# Supplementary Note: Mutations at the Interface of a Minibinder Against a Bacteroidota Acylphosphatase

The target surface covered by the binder combines an exposed loop, the helix that follows it, and short stretches of neighbouring strand and loop. It belongs to an acylphosphatase from Bacteroidota, one of a family of small enzymes that hydrolyse acyl phosphates. The binder is an 82-residue helical minibinder. All structures and outcomes here are computed, not measured: a model's interface score stands in for binding.

Target sequence: MHSLKNVRHHLKENKLRSVRIIVTGKVQGVFFRKYTLMKANETGVQGFVKNLPDGKVHIEITGNENAVNNFIAWCYTGSPNAVVEKVEVLEMEPVIFRNFEIHY

Starting binder sequence: QSLNEDEPANYSLAEISAVLDEANSKIKELKRLGASEEEISTLIALFDDFLDAVTQKKTHKEAKAKYDAAVAKYEEIKAAYQ

Folding the sequences together gives this model.
Amino acid sequence: MHSLKNVRHHLKENKLRSVRIIVTGKVQGVFFRKYTLMKANETGVQGFVKNLPDGKVHIEITGNENAVNNFIAWCYTGSPNAVVEKVEVLEMEPVIFRNFEIHY
Amino acid sequence: QSLNEDEPANYSLAEISAVLDEANSKIKELKRLGASEEEISTLIALFDDFLDAVTQKKTHKEAKAKYDAAVAKYEEIKAAYQ
Repeated sequence: MHSLKNVRHHLKENKLRSVRIIVTGKVQGVFFRKYTLMKANETGVQGFVKNLPDGKVHIEITGNENAVNNFIAWCYTGSPNAVVEKVEVLEMEPVIFRNFEIHY
Repeated sequence: QSLNEDEPANYSLAEISAVLDEANSKIKELKRLGASEEEISTLIALFDDFLDAVTQKKTHKEAKAKYDAAVAKYEEIKAAYQ
């Protein structure tokens, strides 16, 4: 009974995961945000992406564990013309987003 | 068939994806022809201006002007290498 209860608790705790992602490199002016929109739709995550004044890209997403992991993995590649040098992932308290948006 | 030019451009994800495919196809062609990194970066920026216009729901007139500029630059670069 404890084992089954822990499994159900674990599954519920992993239902939604929220992360902040900072992408460093040649990641602005290479369609990165538009490809992020496409990838978010493909993986089923919601959230937003925006360019930062220092040339980095800021992303916040929420989705199931598999969707978030697939999205993060893609960030290491980015758009076809991007050169991704660093991907920083910070866990967030769960946040609900209604959609995926590009913020300007 | 004719869009009201003063209304917001309302592109679906499929239409945005089609523009990305078009842009990348043109970029790949120009790279194969030997276009410089500067020429490629300029073309990317022009297509990105168009995509920004449609994602920010600018008017069809504004968006079309940016698309036409991107295609014109592509043709200009292509002509230099033929």

On the target, F31 sits in the loop and offers a large aromatic surface, with G29 and V30 beside it. The helix brings positive charge (R33, K34) and a greasier stretch (Y35, L37, M38), ending near N41. P80, N81 and Y104 lie in other loops, and K26 and I102 in strands.

The binder meets this surface with two helices. On helix 1, L13, I16, L20 and A23 make nonpolar contacts, while N24 and K31 hydrogen-bond to the target's Y35 and N81. On helix 2, I44, F47 and L51 gather around F31, D48 and D52 form salt bridges with R33 and K34, and T55 and Q56 reach Y104. Helix 3 makes no direct target contact. Each step below is compared with the incumbent, the best design so far.

## 1. S41R and L51I

The first step makes two mutations on helix 2, S41R near the target's K26 and L51I in the nonpolar centre. The variant scores far below the incumbent in the model, and the starting design stays in place. L51 touches F31 and K34, but I51 keeps only K34. S41 has a marginal contact with K26, and R41 has no lasting one. Elsewhere, D48 loses its salt bridge with R33. One likely factor is charge, since an arginine near K26 puts two positive groups close together, though the share of each mutation is unknown.

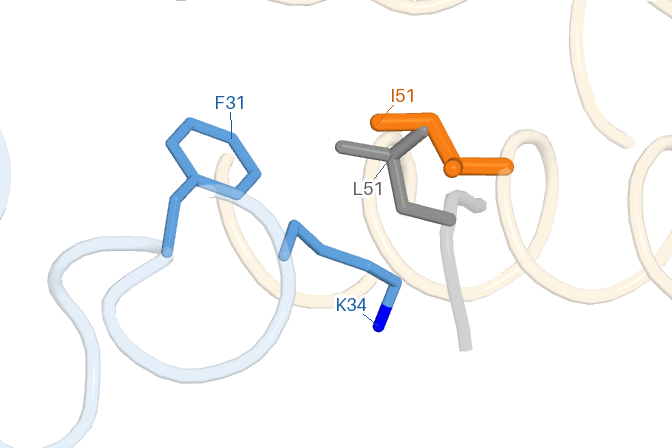
Close-up of L51I with target residues F31 and K34; the old side chain is gray, the new one orange and the target blue. These views use one predicted model apiece and draw its polar contacts as dashes; the text goes by what most predictions agree on, which may be fewer bonds.

## 2. L13M and D52Y

Here L13M alters a nonpolar contact on helix 1, and D52Y replaces an acidic residue on helix 2. The double mutant is a far poorer predicted binder, so the incumbent is unchanged. M13 still touches the target's M38 and N41 but no longer L37. Y52 stays against Y104, yet the salt bridges that D52 makes with R33 and K34 are gone. Losing a negative charge that faces two positive ones probably contributes.

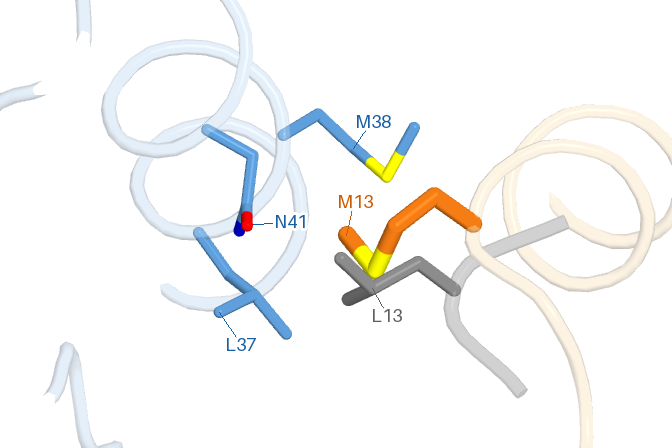
Close-up of L13M with target residues L37, M38 and N41.

## 3. I44F, A45D and T55N

Three mutations fall on helix 2: I44F beside the F31 loop, A45D at a position without target contact, and T55N near Y104. Together they are predicted to bind better than the incumbent, by a clear margin, and the triple mutant replaces it. F44 keeps the contacts of I44 with V30, F31 and N81 and adds G29. N55 retains the hydrogen bond to Y104 and also touches I102. D45 still meets nothing on the target. The larger aromatic ring at 44 plausibly covers more of the loop, but the three mutations are not separated.

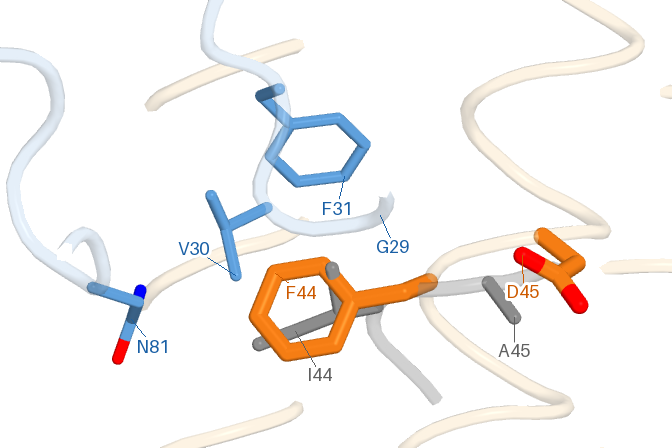
Close-up of I44F and A45D with target residues G29, V30, F31 and N81.

## 4. N24H and L51V

This step pairs N24H on helix 1 with L51V on helix 2. The model places the variant far below the incumbent, which is kept. In the incumbent, N24 rests on F31 and hydrogen-bonds to Y35 and N81, while L51 covers F31 and K34. The variant's predicted placement on the target is too uncertain to list new contacts, so the structure does not explain the drop or show which mutation matters more.

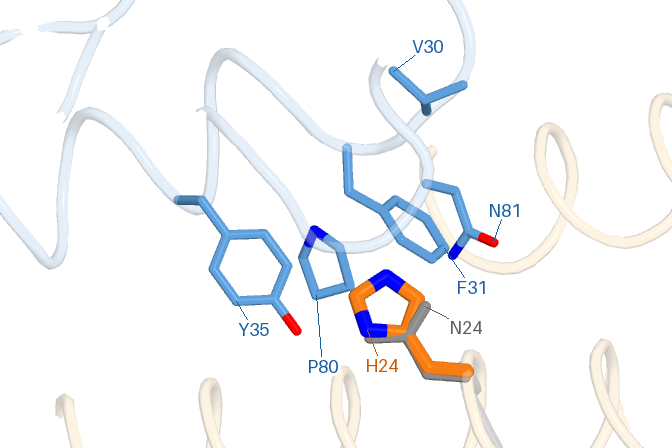
Close-up of N24H, laid onto the earlier design's pose, with target residues V30, F31, Y35, P80 and N81.

## 5. L20M, F44I and D48E

L20M changes a nonpolar residue on helix 1; F44I and D48E change two neighbours of F31 on helix 2. The combination is predicted to bind far worse, and the incumbent stands. M20 gives up F31 and gains M38. I44 keeps G29 and F31 but loses V30 and N81. E48 preserves both the contact with F31 and the salt bridges to R33 and K34, as expected for a residue of the same charge. The smaller side chain at 44 may leave the loop less well covered, though L20M could also contribute.

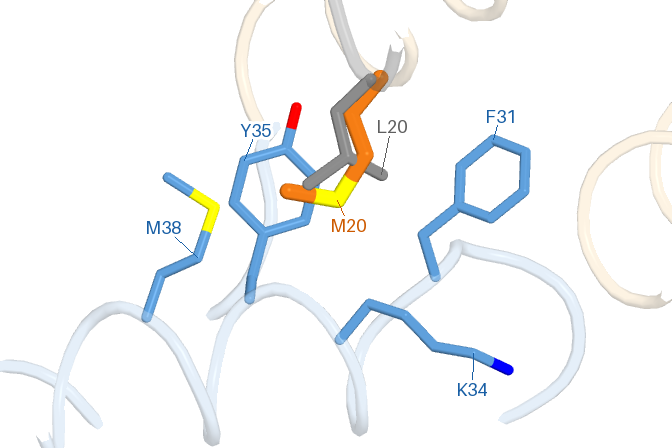
Close-up of L20M with target residues F31, K34, Y35 and M38.

## 6. F44M, F47L and D52G

All three mutations are on helix 2: F44M and F47L replace aromatic rings next to F31, and D52G removes an acidic side chain. The variant scores far below the incumbent and is set aside. Before the change, F44 spans G29, V30, F31 and N81, F47 touches F31, and D52 pairs with K34 and hydrogen-bonds to Y104. No reliable arrangement is predicted afterwards. Losing two rings and a negative charge at once is a reasonable suspect, but the effects cannot be divided.

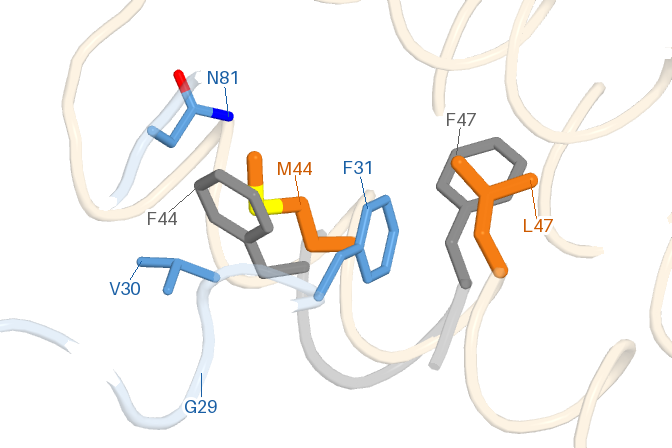
Close-up of F44M and F47L with target residues G29, V30, F31 and N81.

## 7. F44Y and L51F

F44Y adds a hydroxyl group to the ring beside the loop, while L51F puts a ring where leucine touches F31 and K34. This pair is a far poorer predicted binder than the incumbent, which remains. The model does not settle on a trustworthy position for the variant, so its new contacts are unknown. A possible reason is size: both replacements are bulkier than the residues they displace, in an area that is already filled.

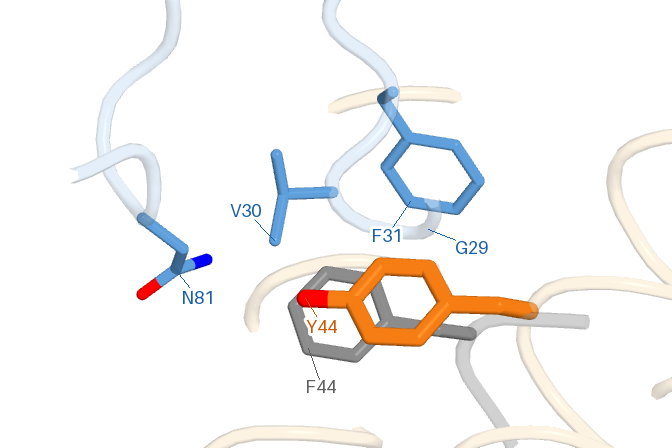
Close-up of F44Y with target residues G29, V30, F31 and N81.

## 8. K31E, F44H and Q56H

K31E reverses a charge on helix 1, and F44H and Q56H bring two histidines to helix 2. The triple mutant is predicted to bind far worse, leaving the incumbent in place. E31 loses the hydrogen bond that K31 makes to N81. H44 holds G29 and F31 but not V30 or N81, and H56 has only a marginal contact with Y104. D48 also loses its contact with F31, and N55 its hydrogen bond to Y104. Histidine is smaller and more polar than phenylalanine, which may suit this loop less well.

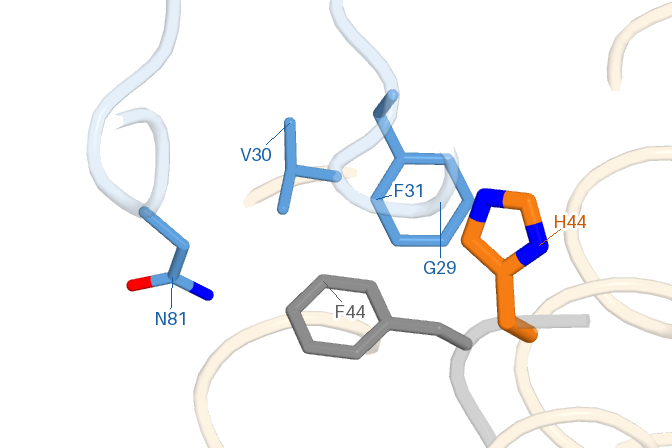
Close-up of F44H with target residues G29, V30, F31 and N81.

## 9. F44R and N55S

F44R places a positive charge beside the F31 loop, and N55S shortens a polar side chain near Y104. In the model this variant falls far below the incumbent, which is retained. R44 touches F31 alone, losing G29, V30 and N81. S55 still meets Y104 but without the hydrogen bond, and its contact with I102 disappears. A charged side chain is probably a poor substitute for a nonpolar ring here, although N55S may share the blame.

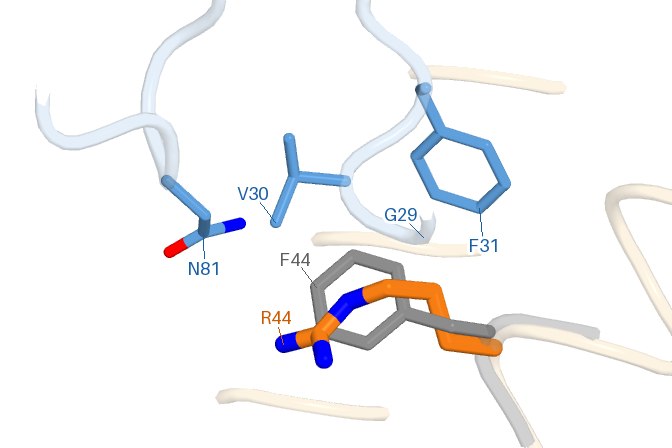
Close-up of F44R with target residues G29, V30, F31 and N81.

## 10. L20I and F47H

L20I is a subtle change of shape on helix 1, whereas F47H swaps a nonpolar ring on helix 2 for a more polar one. The outcome is a far poorer predicted binder, and the incumbent holds. L20 normally touches F31, K34 and Y35, and F47 touches F31. The variant's predicted pose is too unsure to show what replaces these contacts. The added polarity at 47, facing the ring of F31, is one plausible cause.

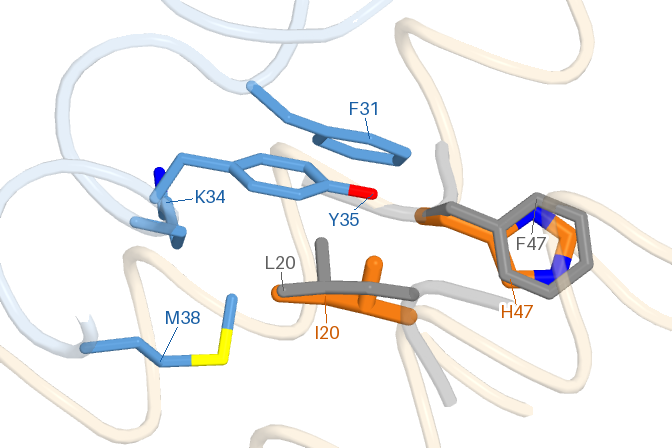
Close-up of L20I and F47H with target residues F31, K34, Y35 and M38.

## 11. D21Y and L51F

D21Y replaces an acidic residue at the edge of the helix 1 contact, where D21 only grazes Y35, and L51F returns in new company. The pair is predicted to bind far worse than the incumbent, which continues unchanged. Again the model gives no dependable position for the mutated binder. Phenylalanine at 51 may be too bulky for the space leucine fills against F31 and K34, but D21Y changes both size and charge and cannot be excluded.

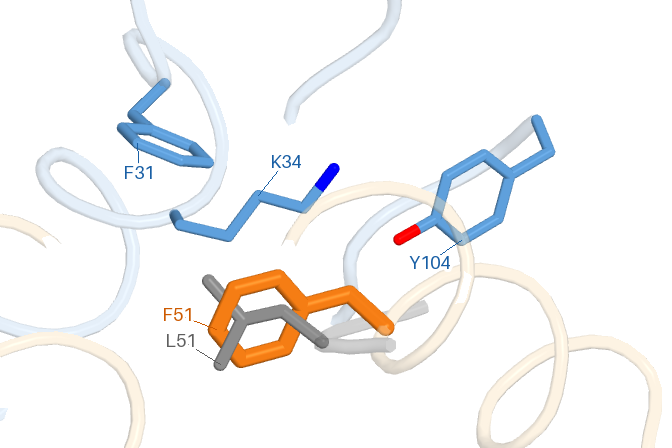
Close-up of L51F with target residues F31, K34 and Y104.

## 12. N24L and D48E

N24L exchanges a polar residue on helix 1 for a nonpolar one, and D48E lengthens an acidic residue on helix 2. The double mutant is a better predicted binder, by a clear margin, and becomes the incumbent. L24 gives up the hydrogen bonds of N24 to Y35 and N81, but it touches F31, Y35 and P80. E48 keeps the contact with F31 and the salt bridges to R33 and K34. K31 loses its hydrogen bond to N81. Leucine's nonpolar side chain probably suits F31 and P80, though the gain belongs to the pair as tested.

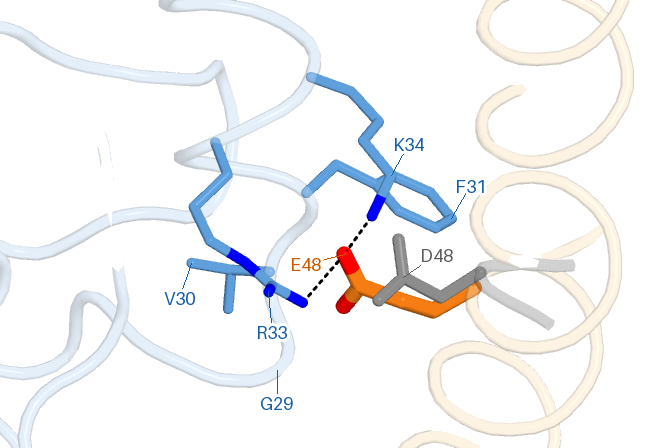
Close-up of D48E with target residues G29, V30, F31, R33 and K34.

## 13. V71I, K78L and Y81H

All three mutations lie on helix 3, away from the target. The variant scores about level with the incumbent, which is kept. None of the three positions touches the target before or after the change, which fits the flat prediction.

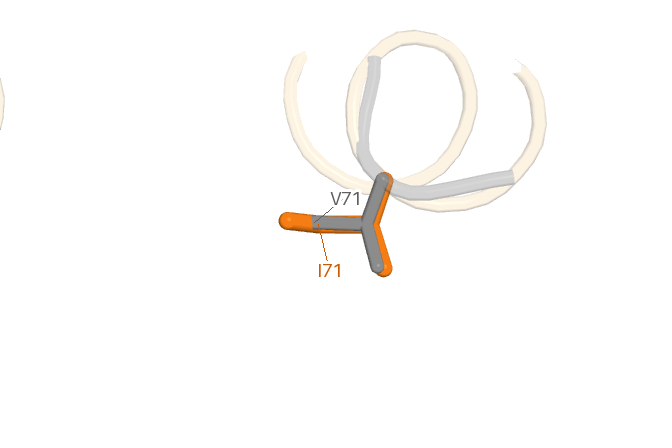
Close-up of V71I, with no target residue close enough to be drawn.

## 14. F44L, N55G and Q56M

On helix 2, F44L trades a ring for a smaller nonpolar side chain, N55G removes a side chain, and Q56M replaces a polar residue with a nonpolar one. The set is predicted to bind far worse, so the incumbent stays. L44 reaches only F31, and G55 makes just a slight contact with Y104, losing the hydrogen bond and I102. M56 still touches Y104, while D52 loses its hydrogen bond there. Reduced side-chain size at 44 and 55 likely matters, in unknown proportion.

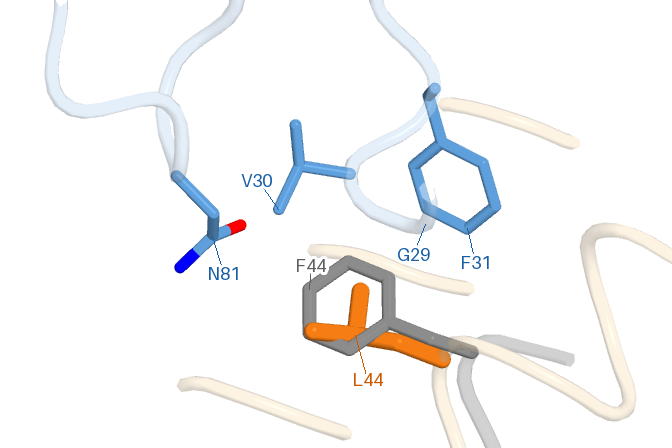
Close-up of F44L with target residues G29, V30, F31 and N81.

## 15. L13V, E48D and D52E

L13V trims a nonpolar residue on helix 1, while E48D and D52E change the length of two acidic side chains without changing their charge. The variant is a far poorer predicted binder, and the incumbent is not replaced. L13 touches L37, M38 and N41; E48 and D52 both pair with R33 and K34. The new placement is not predicted reliably, so the cause stays open. Charge alone does not account for the drop, because both negative charges are still present.

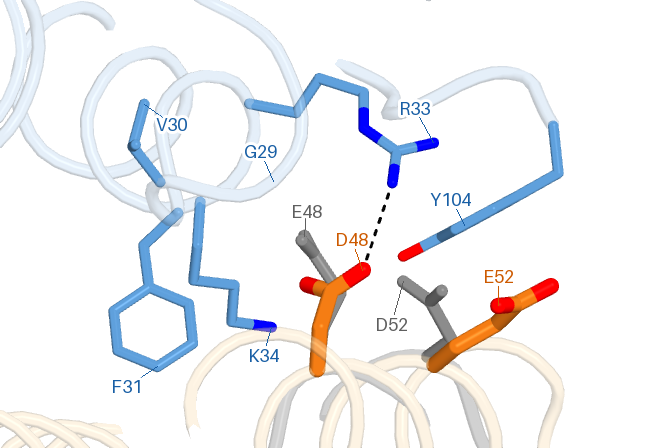
Close-up of E48D and D52E with target residues G29, V30, F31, R33, K34 and Y104.

## 16. L46A and K61R

L46A shortens a nonpolar side chain on helix 2, and K61R swaps one positive residue for another on helix 3. The pair scores below the incumbent, a plain loss but not a drastic one, and the incumbent remains. Neither position touches the target in either design, so the contacts do not explain the result. The smaller alanine may weaken packing within the binder itself, but this is only a guess.

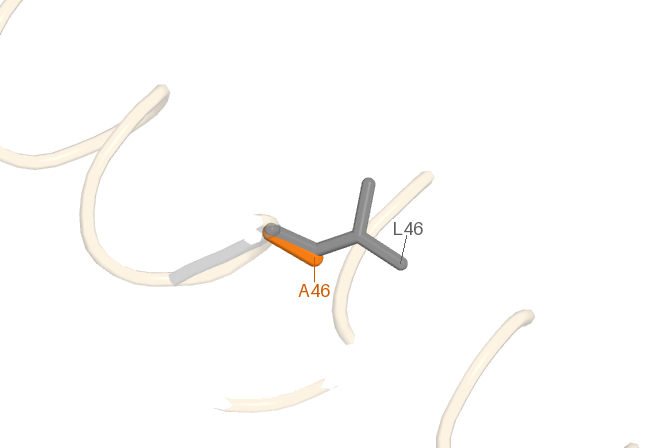
Close-up of L46A, with no target residue close enough to be drawn.

## The final design

The overall best is the design from step 12. It carries N24L, I44F, A45D, D48E and T55N relative to the start, is predicted to bind far better, and has a confidently predicted interface.

Final binder sequence: QSLNEDEPANYSLAEISAVLDEALSKIKELKRLGASEEEISTLFDLFEDFLDAVNQKKTHKEAKAKYDAAVAKYEEIKAAYQ

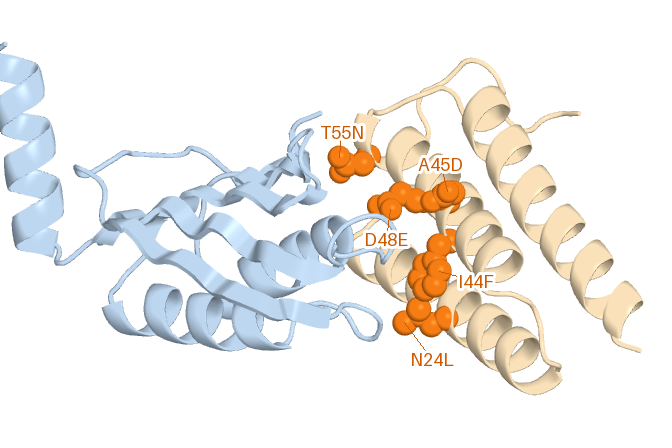
The whole final complex, with the target in pale blue, the binder in pale orange and the side chains that differ from the start as orange spheres.

## What this target wants from a binder

The predictions favor a nonpolar centre built around the target's F31, flanked by negative charge. Binder position 44 has the broadest evidence: phenylalanine arrives in an improved design, and every later variant that replaces it, whether with a smaller, polar, charged or hydroxylated side chain, is predicted to bind far worse. Each also carries other mutations, so the preference is strong but not isolated.

Leucine is favored at 13, 20 and 51, and phenylalanine at 47. Even similar nonpolar replacements at these positions appear only in poorer predicted binders, always with companions. At 24, leucine against F31, Y35 and P80 belongs to the best design, while histidine occurs in a failed pair.

R33 and K34 call for acidic partners. Position 48 accepts aspartate or glutamate in successful designs; at 52, aspartate is the safer choice, since tyrosine, glycine and glutamate all occur in far poorer variants. Near Y104 and I102, asparagine at 55 is favored over serine or glycine, again without a test in isolation. The hydrogen bond from K31 to N81 seems dispensable, as the best design lacks it.

What the predictions advise against is polarity or positive charge beside F31, lost acidity opposite R33 and K34, and extra bulk at 51. Positions away from the target are not automatically free: the helix 3 changes in step 13 are neutral, but the pair containing L46A is not.